Minibinder design review: a hydrophobic helix flanked by charge on a class II aldolase/adducin family protein

The difficulty of this site is that it asks for two kinds of chemistry at once. Its center is a greasy stretch of target helix, rich in leucine and isoleucine with a tyrosine among them, which calls for close nonpolar packing. Around that stretch lie a lysine, a glutamate, a histidine and exposed backbone, which reward polar partners and penalize burial without one. The target is a class II aldolase/adducin family protein from Eubacteriales, and the sequence shown may be one domain of it. The binder is a 92-residue helical minibinder.

Target sequence: MKYRKEKKLIIEIGKMLYNKNFVASNDGNISMRVSDDEVLITATGVPKGAMGYQDIITIDMGGHVIDGKNKPSSEYKMHLEVYKKRKDVMACVHAHPQKTTAFSICEFDFNEVILPEVVLSIGNIGVAEYASPSSKELAGIIGEKASEYDAILLSNHGALTLGKDPYDAYYKMETLEHYFSIKLYTKILGNAKVLPEEEKAHLFDIRKSVYGK
Starting design: SKLERLKRKYEKAIKKFFKFLYKGDFENALKALLKAYRYMKKIRDLEPSEEREDMVIRLGIAVQLLIEDIEQQGDFNYGDRKEEYEEEAEKD

In silico complex, binder last:
Amino acid sequence: MKYRKEKKLIIEIGKMLYNKNFVASNDGNISMRVSDDEVLITATGVPKGAMGYQDIITIDMGGHVIDGKNKPSSEYKMHLEVYKKRKDVMACVHAHPQKTTAFSICEFDFNEVILPEVVLSIGNIGVAEYASPSSKELAGIIGEKASEYDAILLSNHGALTLGKDPYDAYYKMETLEHYFSIKLYTKILGNAKVLPEEEKAHLFDIRKSVYGK
Amino acid sequence: SKLERLKRKYEKAIKKFFKFLYKGDFENALKALLKAYRYMKKIRDLEPSEEREDMVIRLGIAVQLLIEDIEQQGDFNYGDRKEEYEEEAEKD
């Protein structure tokens, strides 16, 4: 079986997403770039917590099926736009974590620094304005945001995270939901202490020097 | 004063709540949040105000939200351990 190891990684991430309740029913999708022209992606209509190897479809950069009997995720276009824009990105995770998705529906300021480790691990969070799910318009917006961001909120939809491998992309999704869960409690309790802009600049300097970003 | 001691205990409990929440230690986060809830109820009872009544309500909402978040992870049932958590929250 071609790409057996890579397909196994995608299946593992699907189980992790399901176990964390980041996906419901058949939503979410996971992709991995395995060569210059080939991408593995989850099939449409599959529960991410119970995938087999047959649920991982191989497509080219034009979206044509190379291997697999099922259709790829209907959202494959945005994954491909990321890979076209970012040669260093080898995996993408799209999911609907509840707190993250709630904040994707709300208007708020992501520039506040409440948790230094969020800045260090994912940098700034990008926001993609609303476009119909699976549309070419959404894919275009995602392509533009991918040039600058590793974590992107999709307005009124969910989130997309970019990584050097499937675990890196997945842990950014965990970091997003962890951050927004904490932020929700600060909104309920009204006690958030926002760090000053000079500390934000310092954290980005650390991120660049220690994490190569 | 009694009020100032309660305020300091409340603030300490809130700091512990966020510390444990950040670490993903949800059981200790819940214990700390329940203590903060108890202290704010005592503060409200000692010197009532609209602001303190509002905070008691908000803390109750936060407790319920945290219980639901933890129970969704599959290994936790607050009802089975309610007495344990309430006893821990009664400790100063």

Nothing here was measured: the structures are computed, and each reported effect rests on how a structure prediction model scored the interface.

In the starting model, binder helices 1 and 3 do most of the work. On helix 1, Phe17, Phe18 and Leu21 cover target residues Ile182, Tyr185, Thr186 and Leu189, while Tyr22 reaches Leu115 and Glu117. On helix 3, Arg58, Leu59, Ala62, Leu65 and Leu66 lie along target residues 184 to 189, and Asp69 forms a salt bridge with target Lys99. Each round below was judged against the working design of that moment.

Round one combined Phe17Tyr and Leu21His, both on helix 1. Annotation for the binder: the pair is predicted to make it bind the target far worse, so the starting design stood. Phe17 had packed on target Tyr185 and Leu189, and Leu21 on Ile182 and Tyr185; neither replacement settled into a reliable position. Both mutations put polar groups into a nonpolar patch, a likely cost, but the round cannot divide the blame between them.

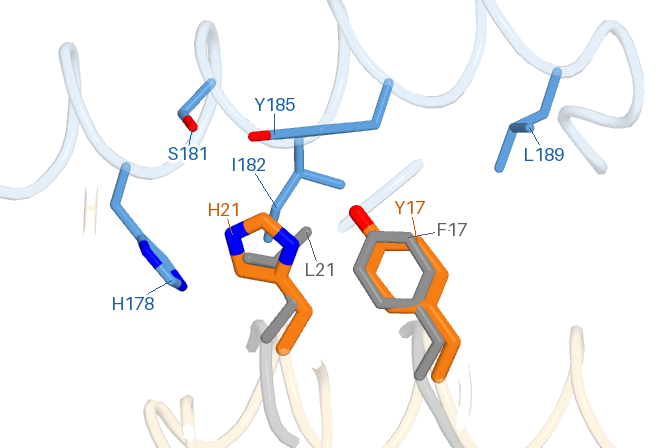
Phe17Tyr and Leu21His near target Ile182, Tyr185 and Leu189, with the old side chains in gray, the new ones in orange and the target's residues in blue. Each close-up shows one of several predicted models, with close polar atoms joined by dashes; some don't hold up in repeat predictions, and the text doesn't count them.

Round two made a single mutation, Phe17Leu. Checked in silico, it looks like a binder downgrade, and Phe17 was kept. The phenylalanine had rested against target Tyr185 and Leu189, whereas the leucine had no dependable placement. Leucine is still nonpolar, so the probable loss is the breadth of the aromatic ring.

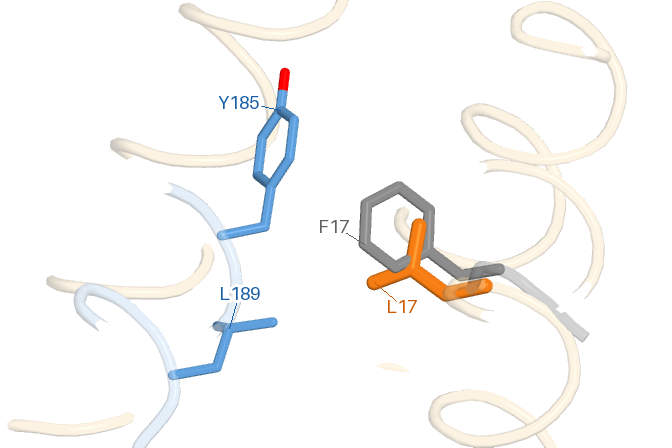
Phe17Leu beside target Tyr185 and Leu189.

Round three turned to the far end of helix 3 with Gln72Met. Provided this mutation is present, the binder's hold on the target is predicted to stay about the same, and the working design kept Gln72. The backbone of residue 72 hydrogen-bonds to target Asn21 with either side chain. Methionine added some packing on Asn21, but a nonpolar side chain against a polar one probably offers little.

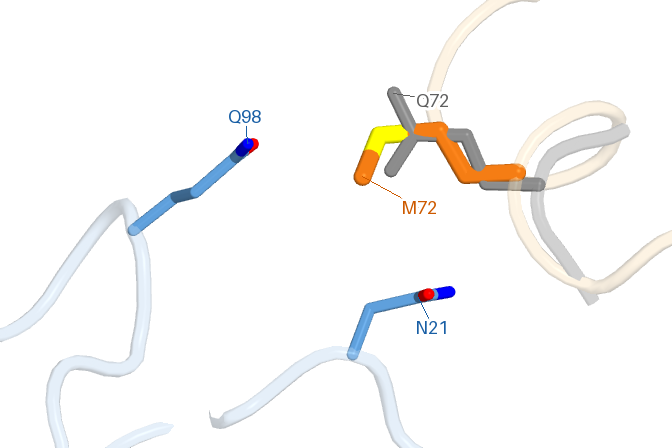
Gln72Met near target Asn21 and Gln98.

Round four enlarged a helix 1 side chain with Leu21Phe. Introduced into the binder, it gives a predicted affinity that is compromised, so Leu21 remained. The leucine had packed on target Ile182 and Tyr185; the phenylalanine touched both and also reached His178 and Ser181. More contact did not mean a better prediction here, perhaps because the larger ring brings nonpolar surface against more polar neighbors.

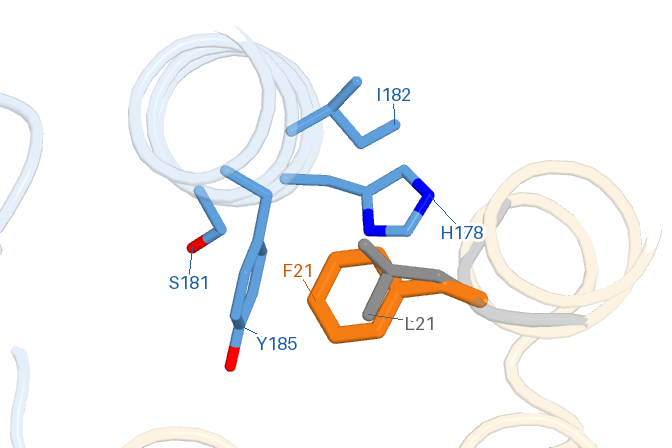
Leu21Phe among target His178, Ser181, Ile182 and Tyr185.

Round five made Phe18Tyr, also on helix 1. As a result of this mutation, predicted affinity toward the target is gained, and Tyr18 was carried forward. Phe18 had packed on target Tyr185, Thr186 and Leu189. Tyr18 kept the contact with Thr186 and used its side chain to hydrogen-bond to the backbone of Tyr185. Tyrosine keeps the aromatic ring and adds a hydroxyl, which plausibly suits a spot where packing meets exposed backbone.

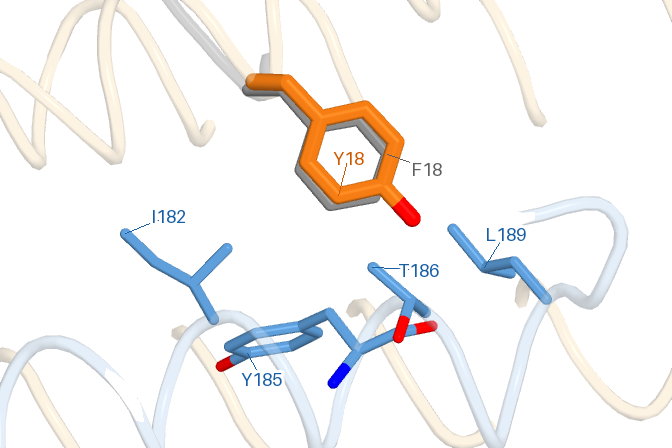
Phe18Tyr with target Ile182, Tyr185, Thr186 and Leu189.

Round six joined Tyr22Glu on helix 1 with Asp69Met on helix 3. Annotation for the binder: the two together are expected to make it bind the target far worse, and neither was kept. Tyr22 had packed on target Leu115, Glu117 and Ile182, with its backbone hydrogen-bonded to His178. Asp69 had held a salt bridge to Lys99 and a hydrogen bond to Tyr185. Neither new side chain was placed with confidence. Glutamate near Glu117 invites repulsion, and methionine cannot pair with Lys99; either could contribute, and the round does not separate them.

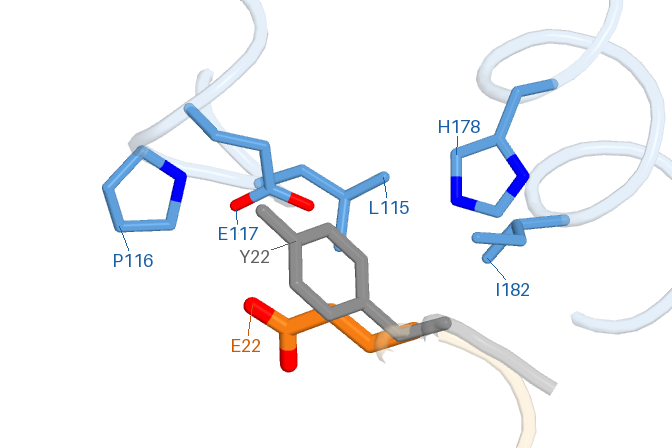
Tyr22Glu, from the round that also carried Asp69Met, near target Leu115, Glu117, His178 and Ile182.

Round seven placed a large residue in the middle of helix 3: Ala62Tyr. Checked in silico, it looks like a severe binder downgrade, so Ala62 stayed. The alanine had nestled against target Tyr185, and the tyrosine found no trustworthy position. The likeliest explanation is size, since a small side chain gave way to a bulky ring in a close-packed part of the interface.

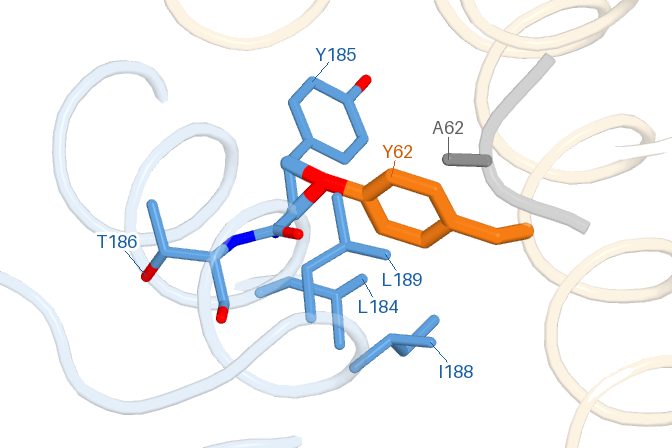
Ala62Tyr facing target Leu184, Tyr185, Thr186, Ile188 and Leu189.

Round eight tested neighboring helix 1 positions together, Phe17Leu and Tyr18Arg. Provided both are present, the binder's hold on the target is predicted to loosen greatly, and both were dropped. Phe17's packing on target Tyr185 and Leu189, and Tyr18's hydrogen bond to the Tyr185 backbone and contact with Thr186, gave way to side chains without a clear pose. Phe17Leu had already looked unfavorable alone. Arginine also lacks tyrosine's aromatic ring, though its own share of the loss is unknown.

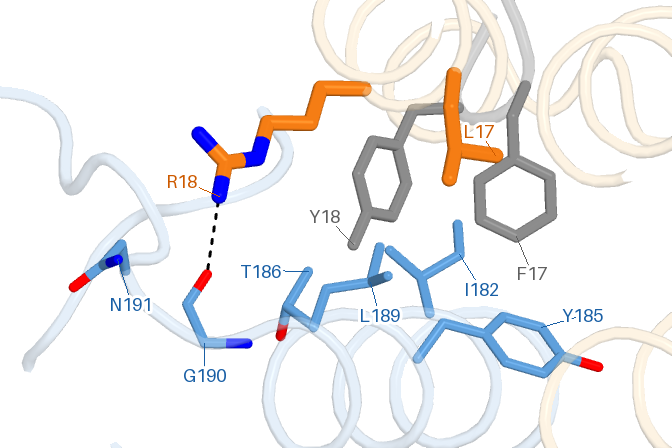
Phe17Leu and Tyr18Arg near target Tyr185, Thr186 and Leu189.

Round nine coupled Leu33Met on helix 2 with Arg58Tyr on helix 3. Introduced into the binder, the pair gives a predicted affinity that is badly compromised, and the working design was unchanged. Leu33 had made only marginal contact with target Leu189, while Arg58 had packed on Ile188. Neither replacement was modelled with certainty. Losing arginine's charge and reach may matter, but the two mutations were not tested apart.

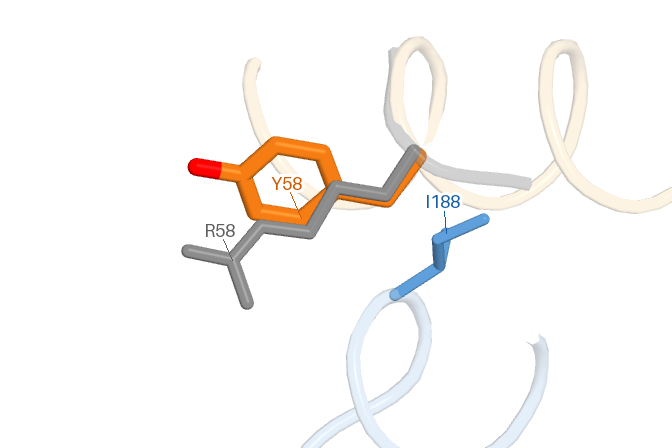
Arg58Tyr, from the round that also carried Leu33Met, beside target Ile188.

Round ten changed a helix 3 residue at the center of the interface, Leu66Met. As a result, predicted affinity toward the target is lost, and Leu66 was retained. Both residues pack on target Tyr185, and both hydrogen-bond to it through the binder's backbone. The contacts therefore do not account for the decline.

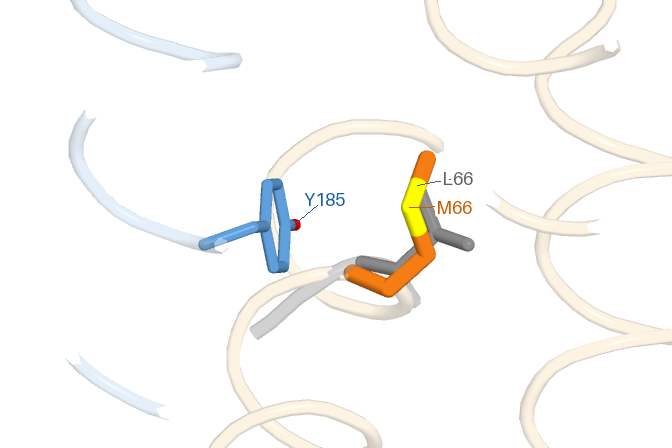
Leu66Met against target Tyr185.

Round eleven returned to helix 1 with Tyr18Asn. Annotation for the binder: this mutation is predicted to make it bind the target far worse, so Tyr18 stayed. Tyr18's side-chain hydrogen bond to the Tyr185 backbone and its packing on target Thr186 were replaced by an asparagine with no settled position. Asparagine is polar but small and not aromatic, which suggests that polarity alone is not enough here.

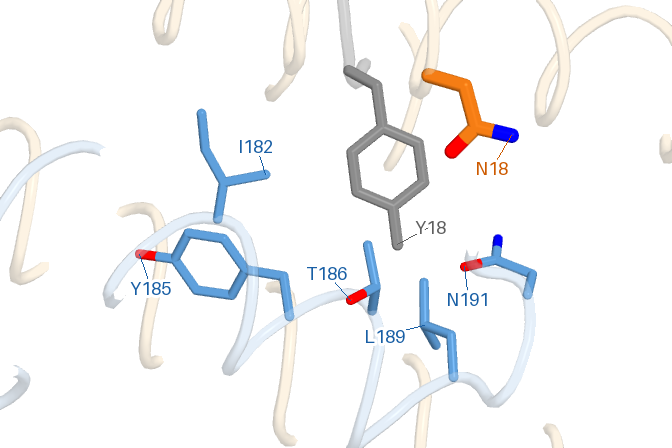
Tyr18Asn near target Tyr185, Thr186 and Leu189.

Round twelve made Tyr22Arg, at the edge of helix 1. Checked in silico, it looks like a binder upgrade, and Arg22 joined the working design. Tyr22 had packed on target Leu115, Glu117 and Ile182. Arg22 gave up the contact with Ile182, kept Leu115 and formed a salt bridge with Glu117, while the backbone hydrogen bond to His178 persisted. A positive charge opposite a glutamate is the natural explanation.

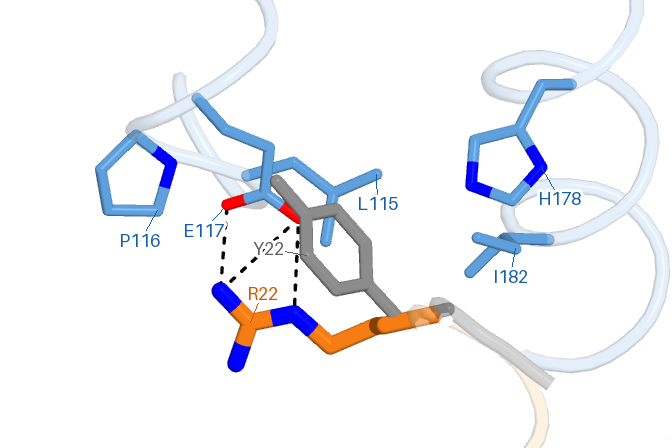
Tyr22Arg with target Leu115, Glu117, His178 and Ile182.

Round thirteen combined Phe26Leu on helix 2 with Leu66Ala on helix 3. Provided both are present, the binder's hold on the target is predicted to tighten, and both were carried forward. Residue 26 has no steady target contact in either form. Residue 66 packs on target Tyr185 and keeps its backbone hydrogen bond there, before and after. The contacts do not explain the gain, and it cannot be assigned to either mutation.

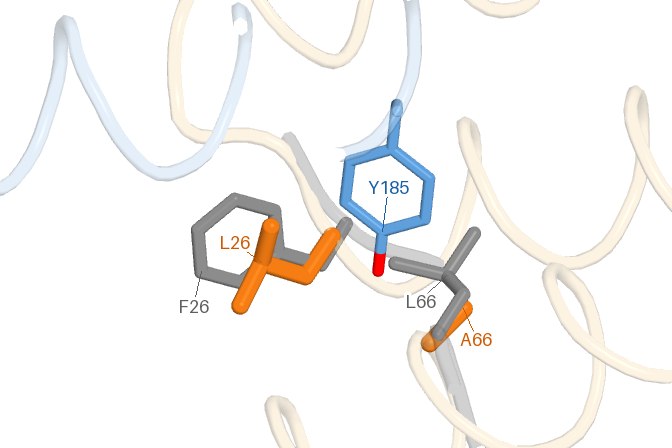
Phe26Leu and Leu66Ala, with target Tyr185.

Round fourteen trimmed another helix 3 side chain with Ile70Ala. Introduced into the binder, it gives a predicted affinity that is essentially conserved, and Ile70 was kept. Neither side chain steadily touches the target, which fits the lack of a clear effect.

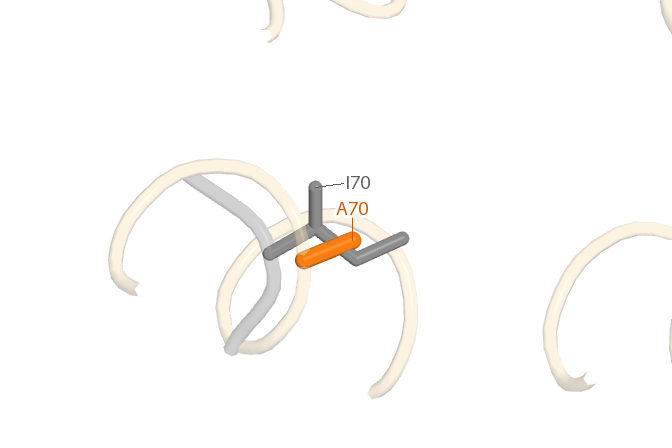
Ile70Ala, with no target residue close enough to be drawn.

Round fifteen made Arg58Thr on helix 3. As a result of this mutation, much of the predicted affinity toward the target is lost, and Arg58 remained. Arg58 had packed on target Ile188 and hydrogen-bonded to its backbone through its side chain. Thr58 touched Ile188 and Leu189 but lost that hydrogen bond, and nearby Ile61 lost its contact with Ile188. Threonine is shorter and uncharged, so it is probably a poor substitute for arginine here.

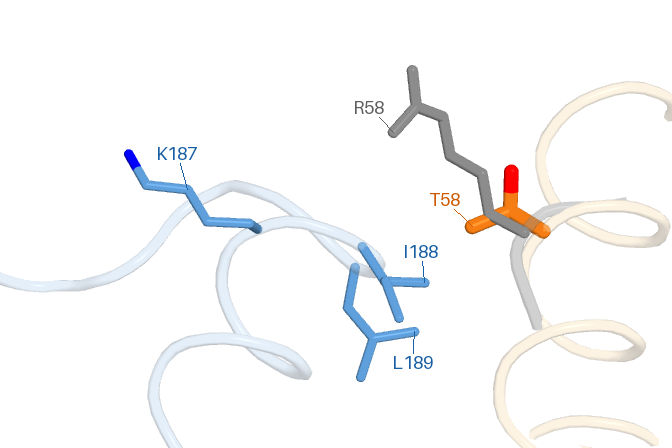
Arg58Thr beside target Lys187, Ile188 and Leu189.

The best design overall is the one left after round thirteen, carrying Phe18Tyr, Tyr22Arg, Phe26Leu and Leu66Ala. It is predicted to bind far better than the starting design.

Final design: SKLERLKRKYEKAIKKFYKFLRKGDLENALKALLKAYRYMKKIRDLEPSEEREDMVIRLGIAVQLAIEDIEQQGDFNYGDRKEEYEEEAEKD

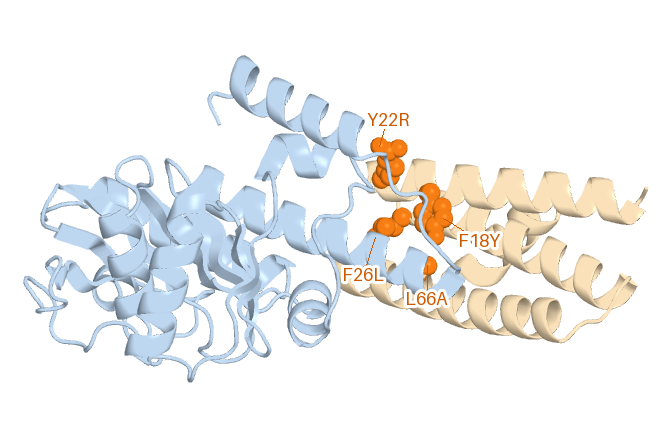
The whole final complex, with the target in pale blue, the binder in pale orange and the side chains that differ from the start as orange spheres.

For this target, the predictions favor a nonpolar core with well-placed polar contacts around it. On helix 1, position 17 wants phenylalanine against target Tyr185 and Leu189, and position 21 wants leucine, since a larger ring was predicted to be worse. Position 18 favors tyrosine, though in the final model only its packing on Thr186 remains, so the role of its hydrogen bond is uncertain. Position 22 favors a positive charge facing Glu117. On helix 3, Arg58 appears important for holding Ile188, Ala62 should stay small, and Asp69 is worth keeping opposite Lys99, although its replacement was tested only alongside another mutation. Alanine at position 66 is acceptable in the best design, but its separate benefit is unproven. The things to avoid are polar or undersized replacements in the aromatic patch, bulk where the helices pack closely, and acid near Glu117, the last being a caution from charge rather than an isolated result.